# Mutating a minibinder against a Planctomycetaceae antioxidant-domain protein

The target is an alkyl hydroperoxide reductase subunit C/thiol specific antioxidant domain-containing protein from Planctomycetaceae, possibly just one domain of it.

Target sequence: MNLIDGKSTLKSADLKGRTVVLHFWKYADKPLSEPYGQVGYLEFLYGKRKFNNVEIIGVAMNKSFAQPSTVRSAQRSSRKLVEFMNLSYPIGYDDGSLLRELGDPRESGGTLPLWVVISPNGQIVHYHAGFYEIDQRRGLKALDDVIIEQVKANSKN

Starting 94-residue binder: GSLEELKELIKELGISEEGVEYVEKGLKKIPLKYAIKVTKVALKAARETKTSKEFFEKAKKYNEEYDLYDLPPSASYVYVYIVLAVAVAKAEKE

Folding the sequences together gives this model.
Amino acid sequence: MNLIDGKSTLKSADLKGRTVVLHFWKYADKPLSEPYGQVGYLEFLYGKRKFNNVEIIGVAMNKSFAQPSTVRSAQRSSRKLVEFMNLSYPIGYDDGSLLRELGDPRESGGTLPLWVVISPNGQIVHYHAGFYEIDQRRGLKALDDVIIEQVKANSKN
Amino acid sequence: GSLEELKELIKELGISEEGVEYVEKGLKKIPLKYAIKVTKVALKAARETKTSKEFFEKAKKYNEEYDLYDLPPSASYVYVYIVLAVAVAKAEKE
């Protein structure tokens, strides 16, 4: 997975030993849209969890990130959005290979976004396709509960 | 807290018509007392800041200070809808 700076690559081995939250969303360049409520929520959650060996990685999904003719323009657009939203966790893009490795929900009738939590020992402990519902009792707290479980398990080792 | 109070707080945010539609989508899904609380916290941050960047930083601080994560239902998520709408409105004035 390539970081949005266009110079760095993040590999699965680099995440070992950490609780990792991956958020794959359908990129759009308009901040008042459904993805960006949950992208922004992750910034607040990261502020709460980053000191507990938690990494959050956003993955912007659009075919323009996978095409040589458009990738640089898409990277510039996404950097402007990240700067506007004042995000402090890393945002990357994927040519589709990482999403396929984890199981692209669109290939089985689901949809983006995809949320994955990976334990410090590399196991997928949470897989959620689609937005979290606001009016559900737990909603996005279901994600945070999984993260808290991993933080507690890791700190007792 | 009342619905009339919430409507006045939303007007005071100074957000666009599109922004109002965006925030109301989330606010109508949580109990009124929490909708009023998260809107008041966002409004406080908005009044204390000028630029969208300053506002985002203050809003992040207030999410922690006012413990919005622990409000049932997921009021912290709904708070983010308000934060985005205010930040867009501030950026349009920059």

The site combines a helical target surface around G37, Y41 and F44 with a patch at F84 and M85 and loops bearing L32, N86 and I134. The binder meets it with helices 2, 4 and 5 and a loop.

All structures and outcomes here come from computational prediction, not measurement. Each variant mutates the best binder so far, called the template.

## 1. Position 19

Relative to the template, G to W at position 19 makes a far poorer predicted binder. Binder G19, in helix 2, only grazes target L32, and the variant cannot be docked reliably. There may be too little room for an indole ring.

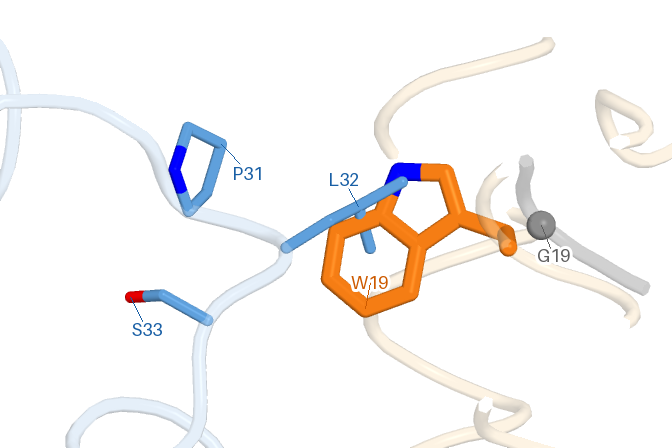
G to W at position 19, overlaid on the earlier pose, with the old residue gray, the new orange, and target P31, L32 and S33 blue. Throughout, dashed lines are the polar contacts of just the one model drawn; the description keeps to bonds found in a majority of the models.

## 2. Positions 22 and 64

Introduced into the template, Y to E at position 22 and E to N at position 64 produce a large loss in predicted binding. Binder Y22, in helix 2, rests against target L32 and S33 and hydrogen-bonds to the backbone of S33 and G37. Binder E64, in helix 4, has no consistent partner. No dependable complex emerges, plausibly because the ring is lost, though neither mutation is isolated.

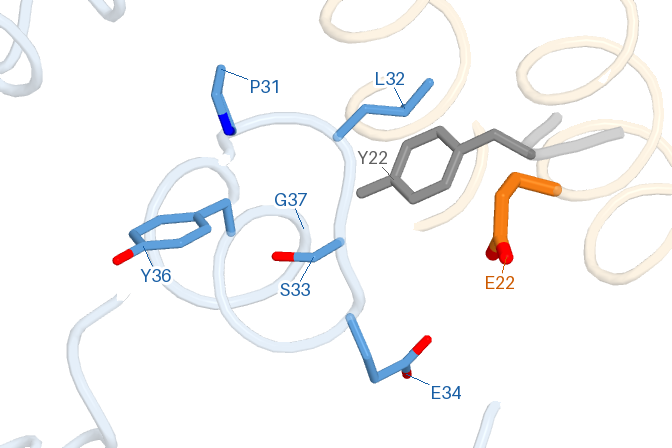
Y to E at position 22, with target L32, S33 and G37.

## 3. Position 85

Taken alone, the variant with A to F at position 85 is expected to bind far less tightly than the template. Binder A85, in helix 5, just brushes target L32. With phenylalanine the binder's placement becomes uncertain, suggesting crowding.

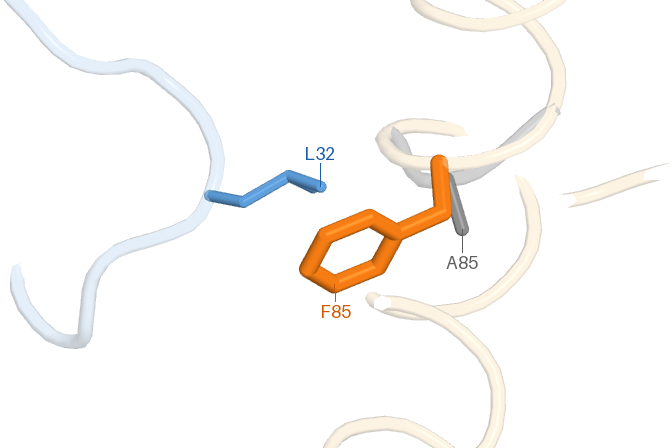
A to F at position 85, overlaid on the earlier pose, with target L32.

## 4. Positions 69 and 81

Relative to the template, Y to K at position 69 and Y to Q at position 81 make a better predicted binder. Binder loop residue Y69 lies against target Y41, F44, L45 and K48, whereas K69 meets target K50 despite their like charges. In helix 5, Y81 contacts target G37 and I134, whereas Q81 hydrogen-bonds to target E34.

Binder F56, A59 and N63 also gain contacts with target F44. These and the glutamine's bond may outweigh the lost aromatic packing. Both mutations carry forward.

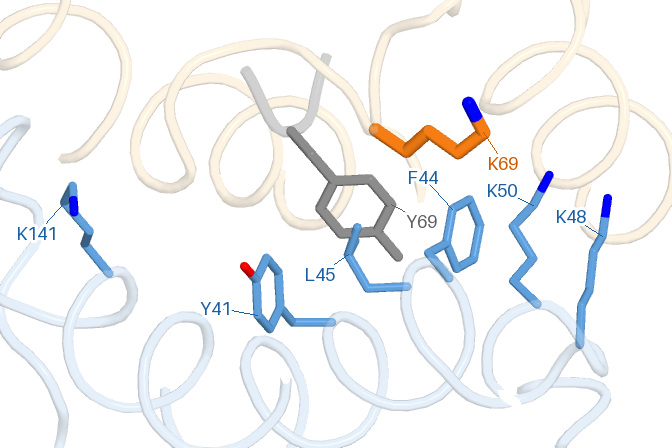
Y to K at position 69, with target Y41, F44, K48 and K50.

## 5. Position 63

Introduced into the template, N to R at position 63 produces a large loss in modelled binding. Binder N63, in helix 4, sits against target F44 and hydrogen-bonds to its backbone. The variant has no reliable placement, perhaps because arginine is too long for that close fit.

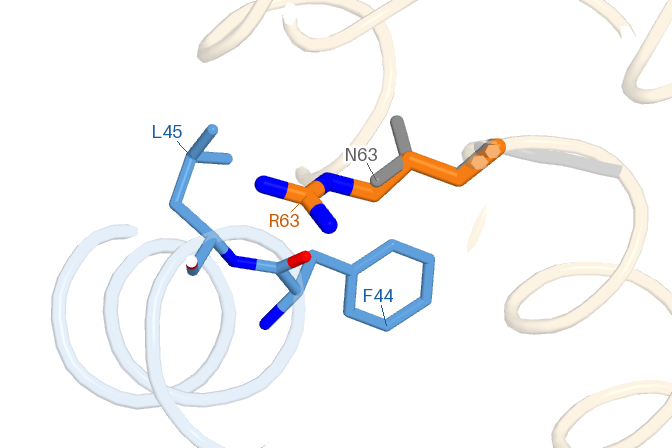
N to R at position 63, overlaid on the earlier pose, with target F44 and L45.

## 6. Positions 57 and 74

The variant with E to D at position 57 and S to D at position 74 is expected to bind more tightly than the template. In helix 4, a glancing contact with target N86 becomes a hydrogen bond from D57. In helix 5, S74 leans on target D135, while D74 bonds to that residue's backbone and contacts target I134.

Short carboxylates seem well placed to accept these bonds, though the credit cannot be divided. Both mutations join the template.

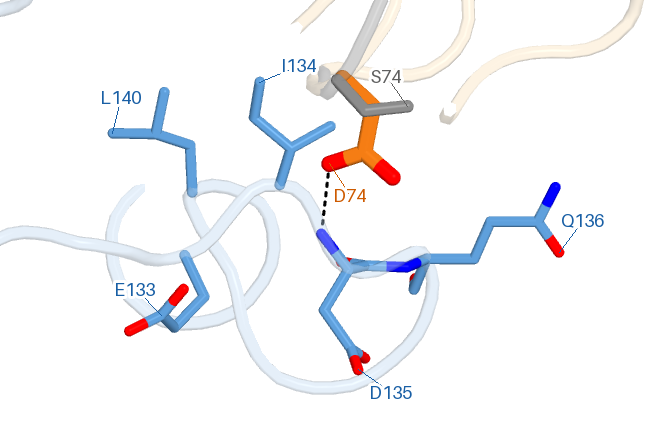
S to D at position 74, with target I134, D135 and Q136.

## 7. Positions 74 and 76

Relative to the template, D to N at position 74 and S to D at position 76 make a much poorer predicted binder. N74 still contacts target I134 but loses the backbone bond to D135. Further along helix 5, position 76 trades target L45 for packing and a hydrogen bond with target Y41. The lost bond, or a charge placed among hydrophobic residues, may be responsible.

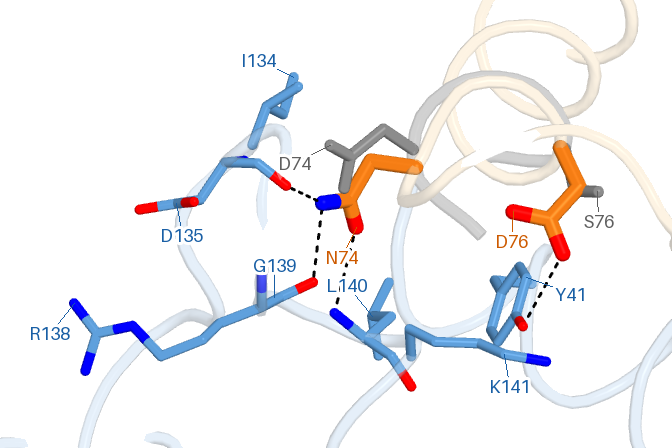
D to N at position 74 and S to D at position 76, with target Y41, I134 and D135.

## 8. Position 63

Introduced into the current template, N to R at position 63 produces a large loss in predicted binding. This time there is a pose to inspect: R63 only skims target F44 and lacks asparagine's backbone bond. Binder K60 also loses packing against target E43 and F44, so arginine appears to unsettle helix 4.

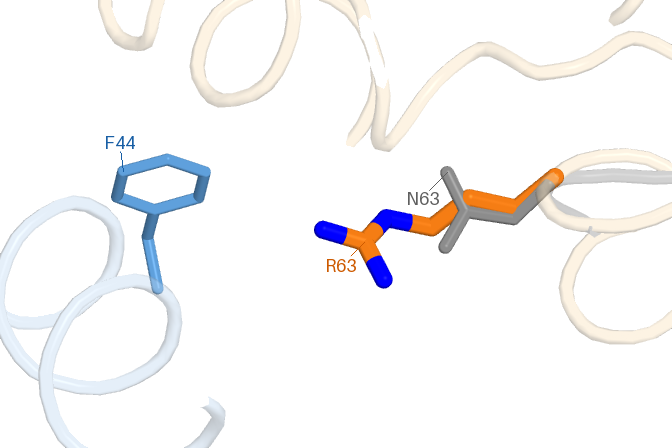
N to R at position 63, with target F44 and the old binder overlaid on the new pose.

## 9. Positions 18 and 60

The variant with E to M at position 18 and K to R at position 60 is predicted to bind far less tightly than the template. In helix 2, M18 loses glutamate's salt bridge to target K30 and most contact with target L32. In helix 4, R60 keeps lysine's packing and adds a backbone bond to target M85, but loses the salt bridge to target E43. Either missing ion pair could matter.

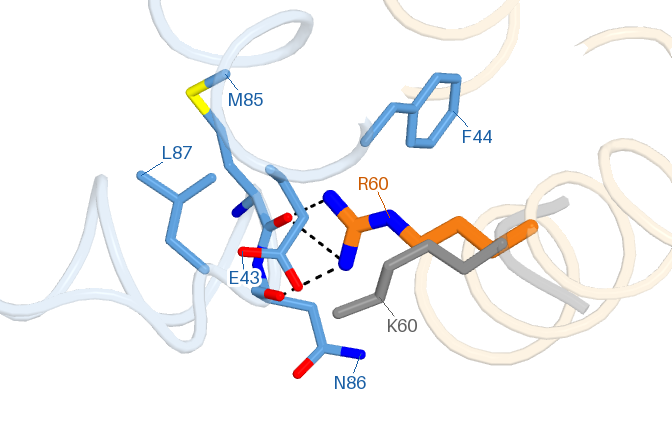
K to R at position 60, with target E43, F44, M85 and N86.

## 10. Positions 57 and 91

Relative to the template, D to E at position 57 and A to M at position 91 make a poorer predicted binder. E57 still hydrogen-bonds to target N86, and M91, in helix 5, still meets target F84, so the direct contacts do not explain it. The longer side chains may shift the binder, since its D74 loses the backbone bond to target D135.

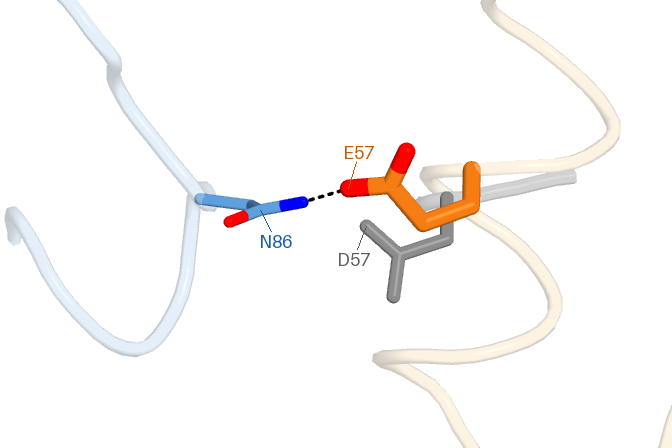
D to E at position 57, with target N86.

## 11. Positions 79 and 88

Introduced into the template, Y to L at position 79 and V to A at position 88 produce a loss in computed binding. In helix 5, Y79 presses on target F44 and V88 on target F84. Their smaller replacements hardly reach those rings, probably leaving hydrophobic surface less well covered.

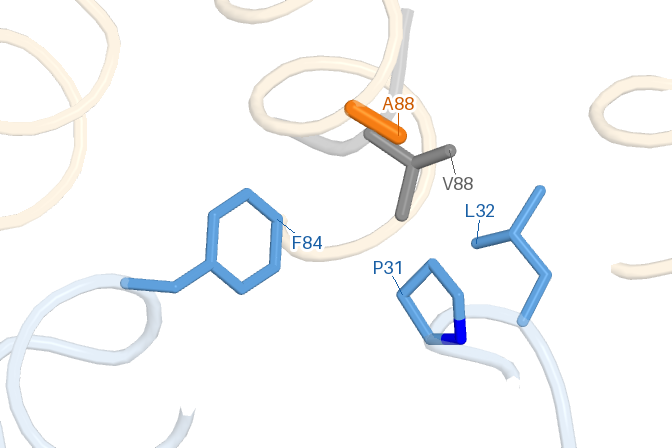
V to A at position 88, with target P31, L32 and F84.

## 12. Positions 69 and 78

The variant with K to V at position 69 and V to T at position 78 is expected to bind far less tightly than the template. K69 by now only grazes target L45, while V69 settles against target L45 and K48. In helix 5, T78 loses valine's faint contact with target I134. These changes explain little, though binder D74 again loses its bond to target D135.

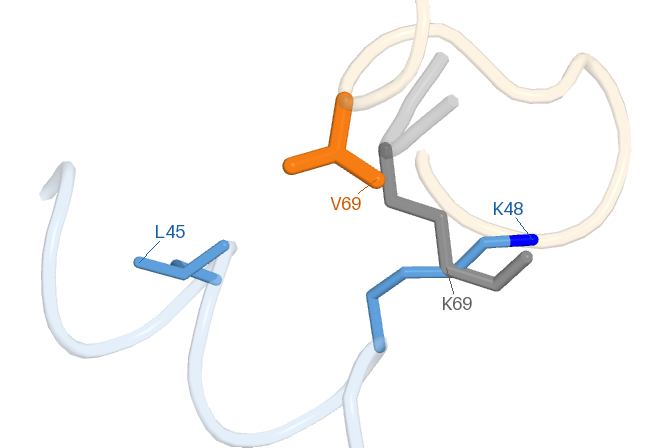
K to V at position 69, with target L45 and K48.

## 13. Positions 63 and 84

Relative to the template, N to Q at position 63 and L to M at position 84 make a much poorer predicted binder. Q63 still touches target F44 but loses the backbone bond. In helix 5, position 84 shifts from target L32 and Y36 to target P31 and M85. Binder K60 and Y79 also come off target F44, suggesting that similar chemistry cannot replace the original shapes.

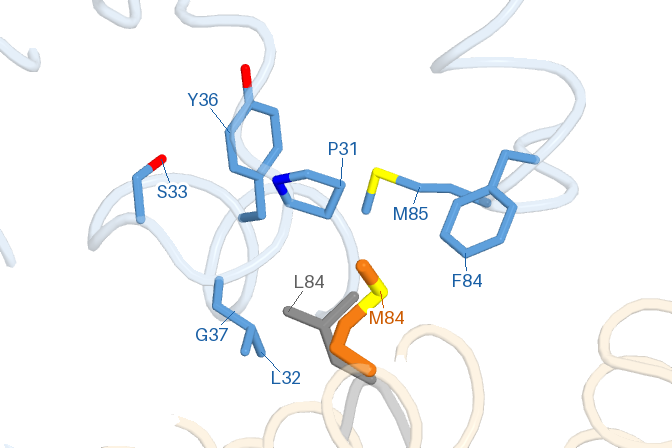
L to M at position 84, with target P31, L32, Y36 and M85.

## 14. Positions 26 and 84

Introduced into the template, G to K at position 26 and L to A at position 84 produce a large loss in predicted binding. G26, in helix 2, lightly touches target I134, and L84 nestles against target L32 and Y36. The variant yields no trustworthy pose. Lysine may crowd its surroundings, alanine may leave a gap, or both.

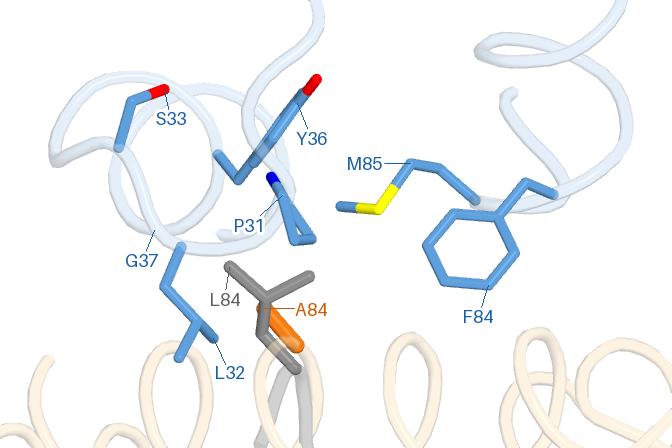
L to A at position 84, with target L32, Y36 and M85.

## 15. Position 69

Taken alone, the variant with K to Y at position 69 is predicted to bind more tightly than the template. Lysine scarcely reaches target L45, while tyrosine lies across target F44, G47 and K48. A broad, uncharged ring plausibly suits this aromatic, lysine-flanked surface, and it is kept.

This reversal suggests that Q81 drove the gain in variant 4, although the background has since changed.

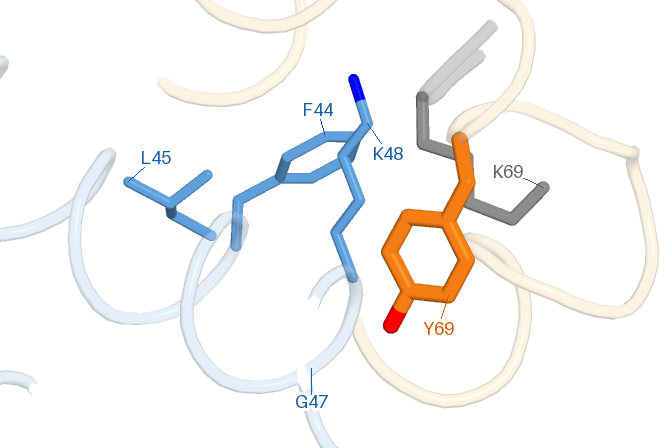
K to Y at position 69, with target F44, L45, G47 and K48.

## 16. Positions 64 and 69

Relative to the template, E to V at position 64 and Y to L at position 69 make a far poorer predicted binder. E64 now forms a salt bridge with target K50, whereas V64 finds no lasting partner. L69 keeps target K48 but exchanges target F44 and G47 for Y41 and L45. Losing either the charge or the ring could contribute.

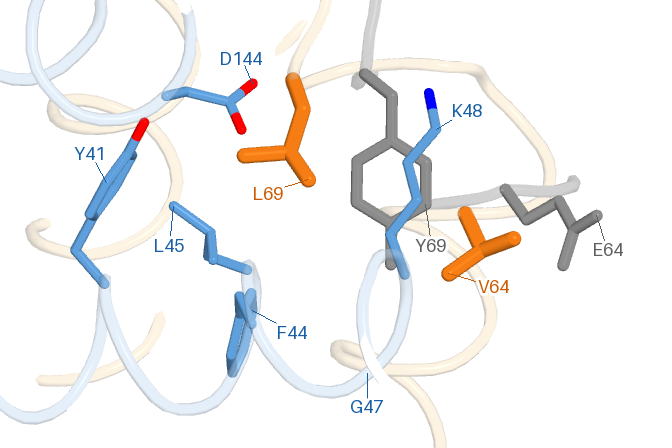
E to V at position 64 and Y to L at position 69, with target F44, L45 and K48 and the old binder overlaid on the new pose.

## What the target wants

The best design is variant 15, predicted to bind far better than the start. It carries E to D at position 57, S to D at position 74 and Y to Q at position 81.

Final sequence: GSLEELKELIKELGISEEGVEYVEKGLKKIPLKYAIKVTKVALKAARETKTSKEFFDKAKKYNEEYDLYDLPPDASYVYVQIVLAVAVAKAEKE

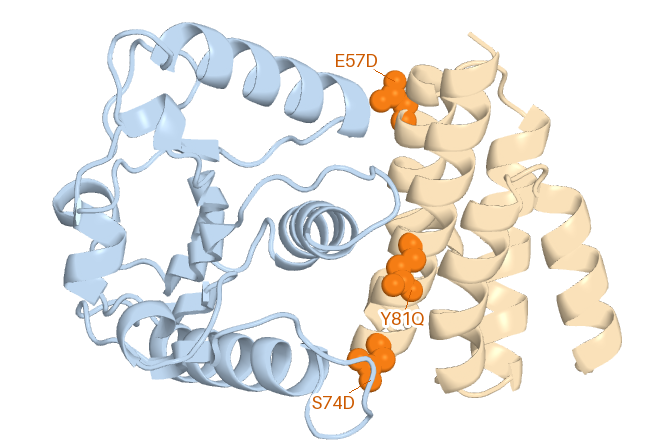
The final complex, with the target pale blue, the binder pale orange and side chains that differ from the start as orange spheres.

The predictions favor close packing around target F44, using aromatic rings at binder positions 69 and 79 and a short amide at 63. They also favor branched hydrophobic residues at binder positions 84 and 88, covering target L32, Y36 and F84. Binder Y77 and V80 cover the target helix around Y41, though neither is varied here.

Among polar contacts, the favored design pairs binder D57 with target N86, K60 with target E43, E64 with target K50, and D74 with the target backbone around D135. Glutamine appears preferable to tyrosine at binder position 81, although it has no steady contact in the final model. Many of these preferences rest on paired mutations.

The predictions argue against bulky residues at binder positions 19 and 85, longer side chains at 63, smaller ones in the hydrophobic contacts, and changes that break the salt bridges to target E43 and K50 or binder D74's hold on the target backbone.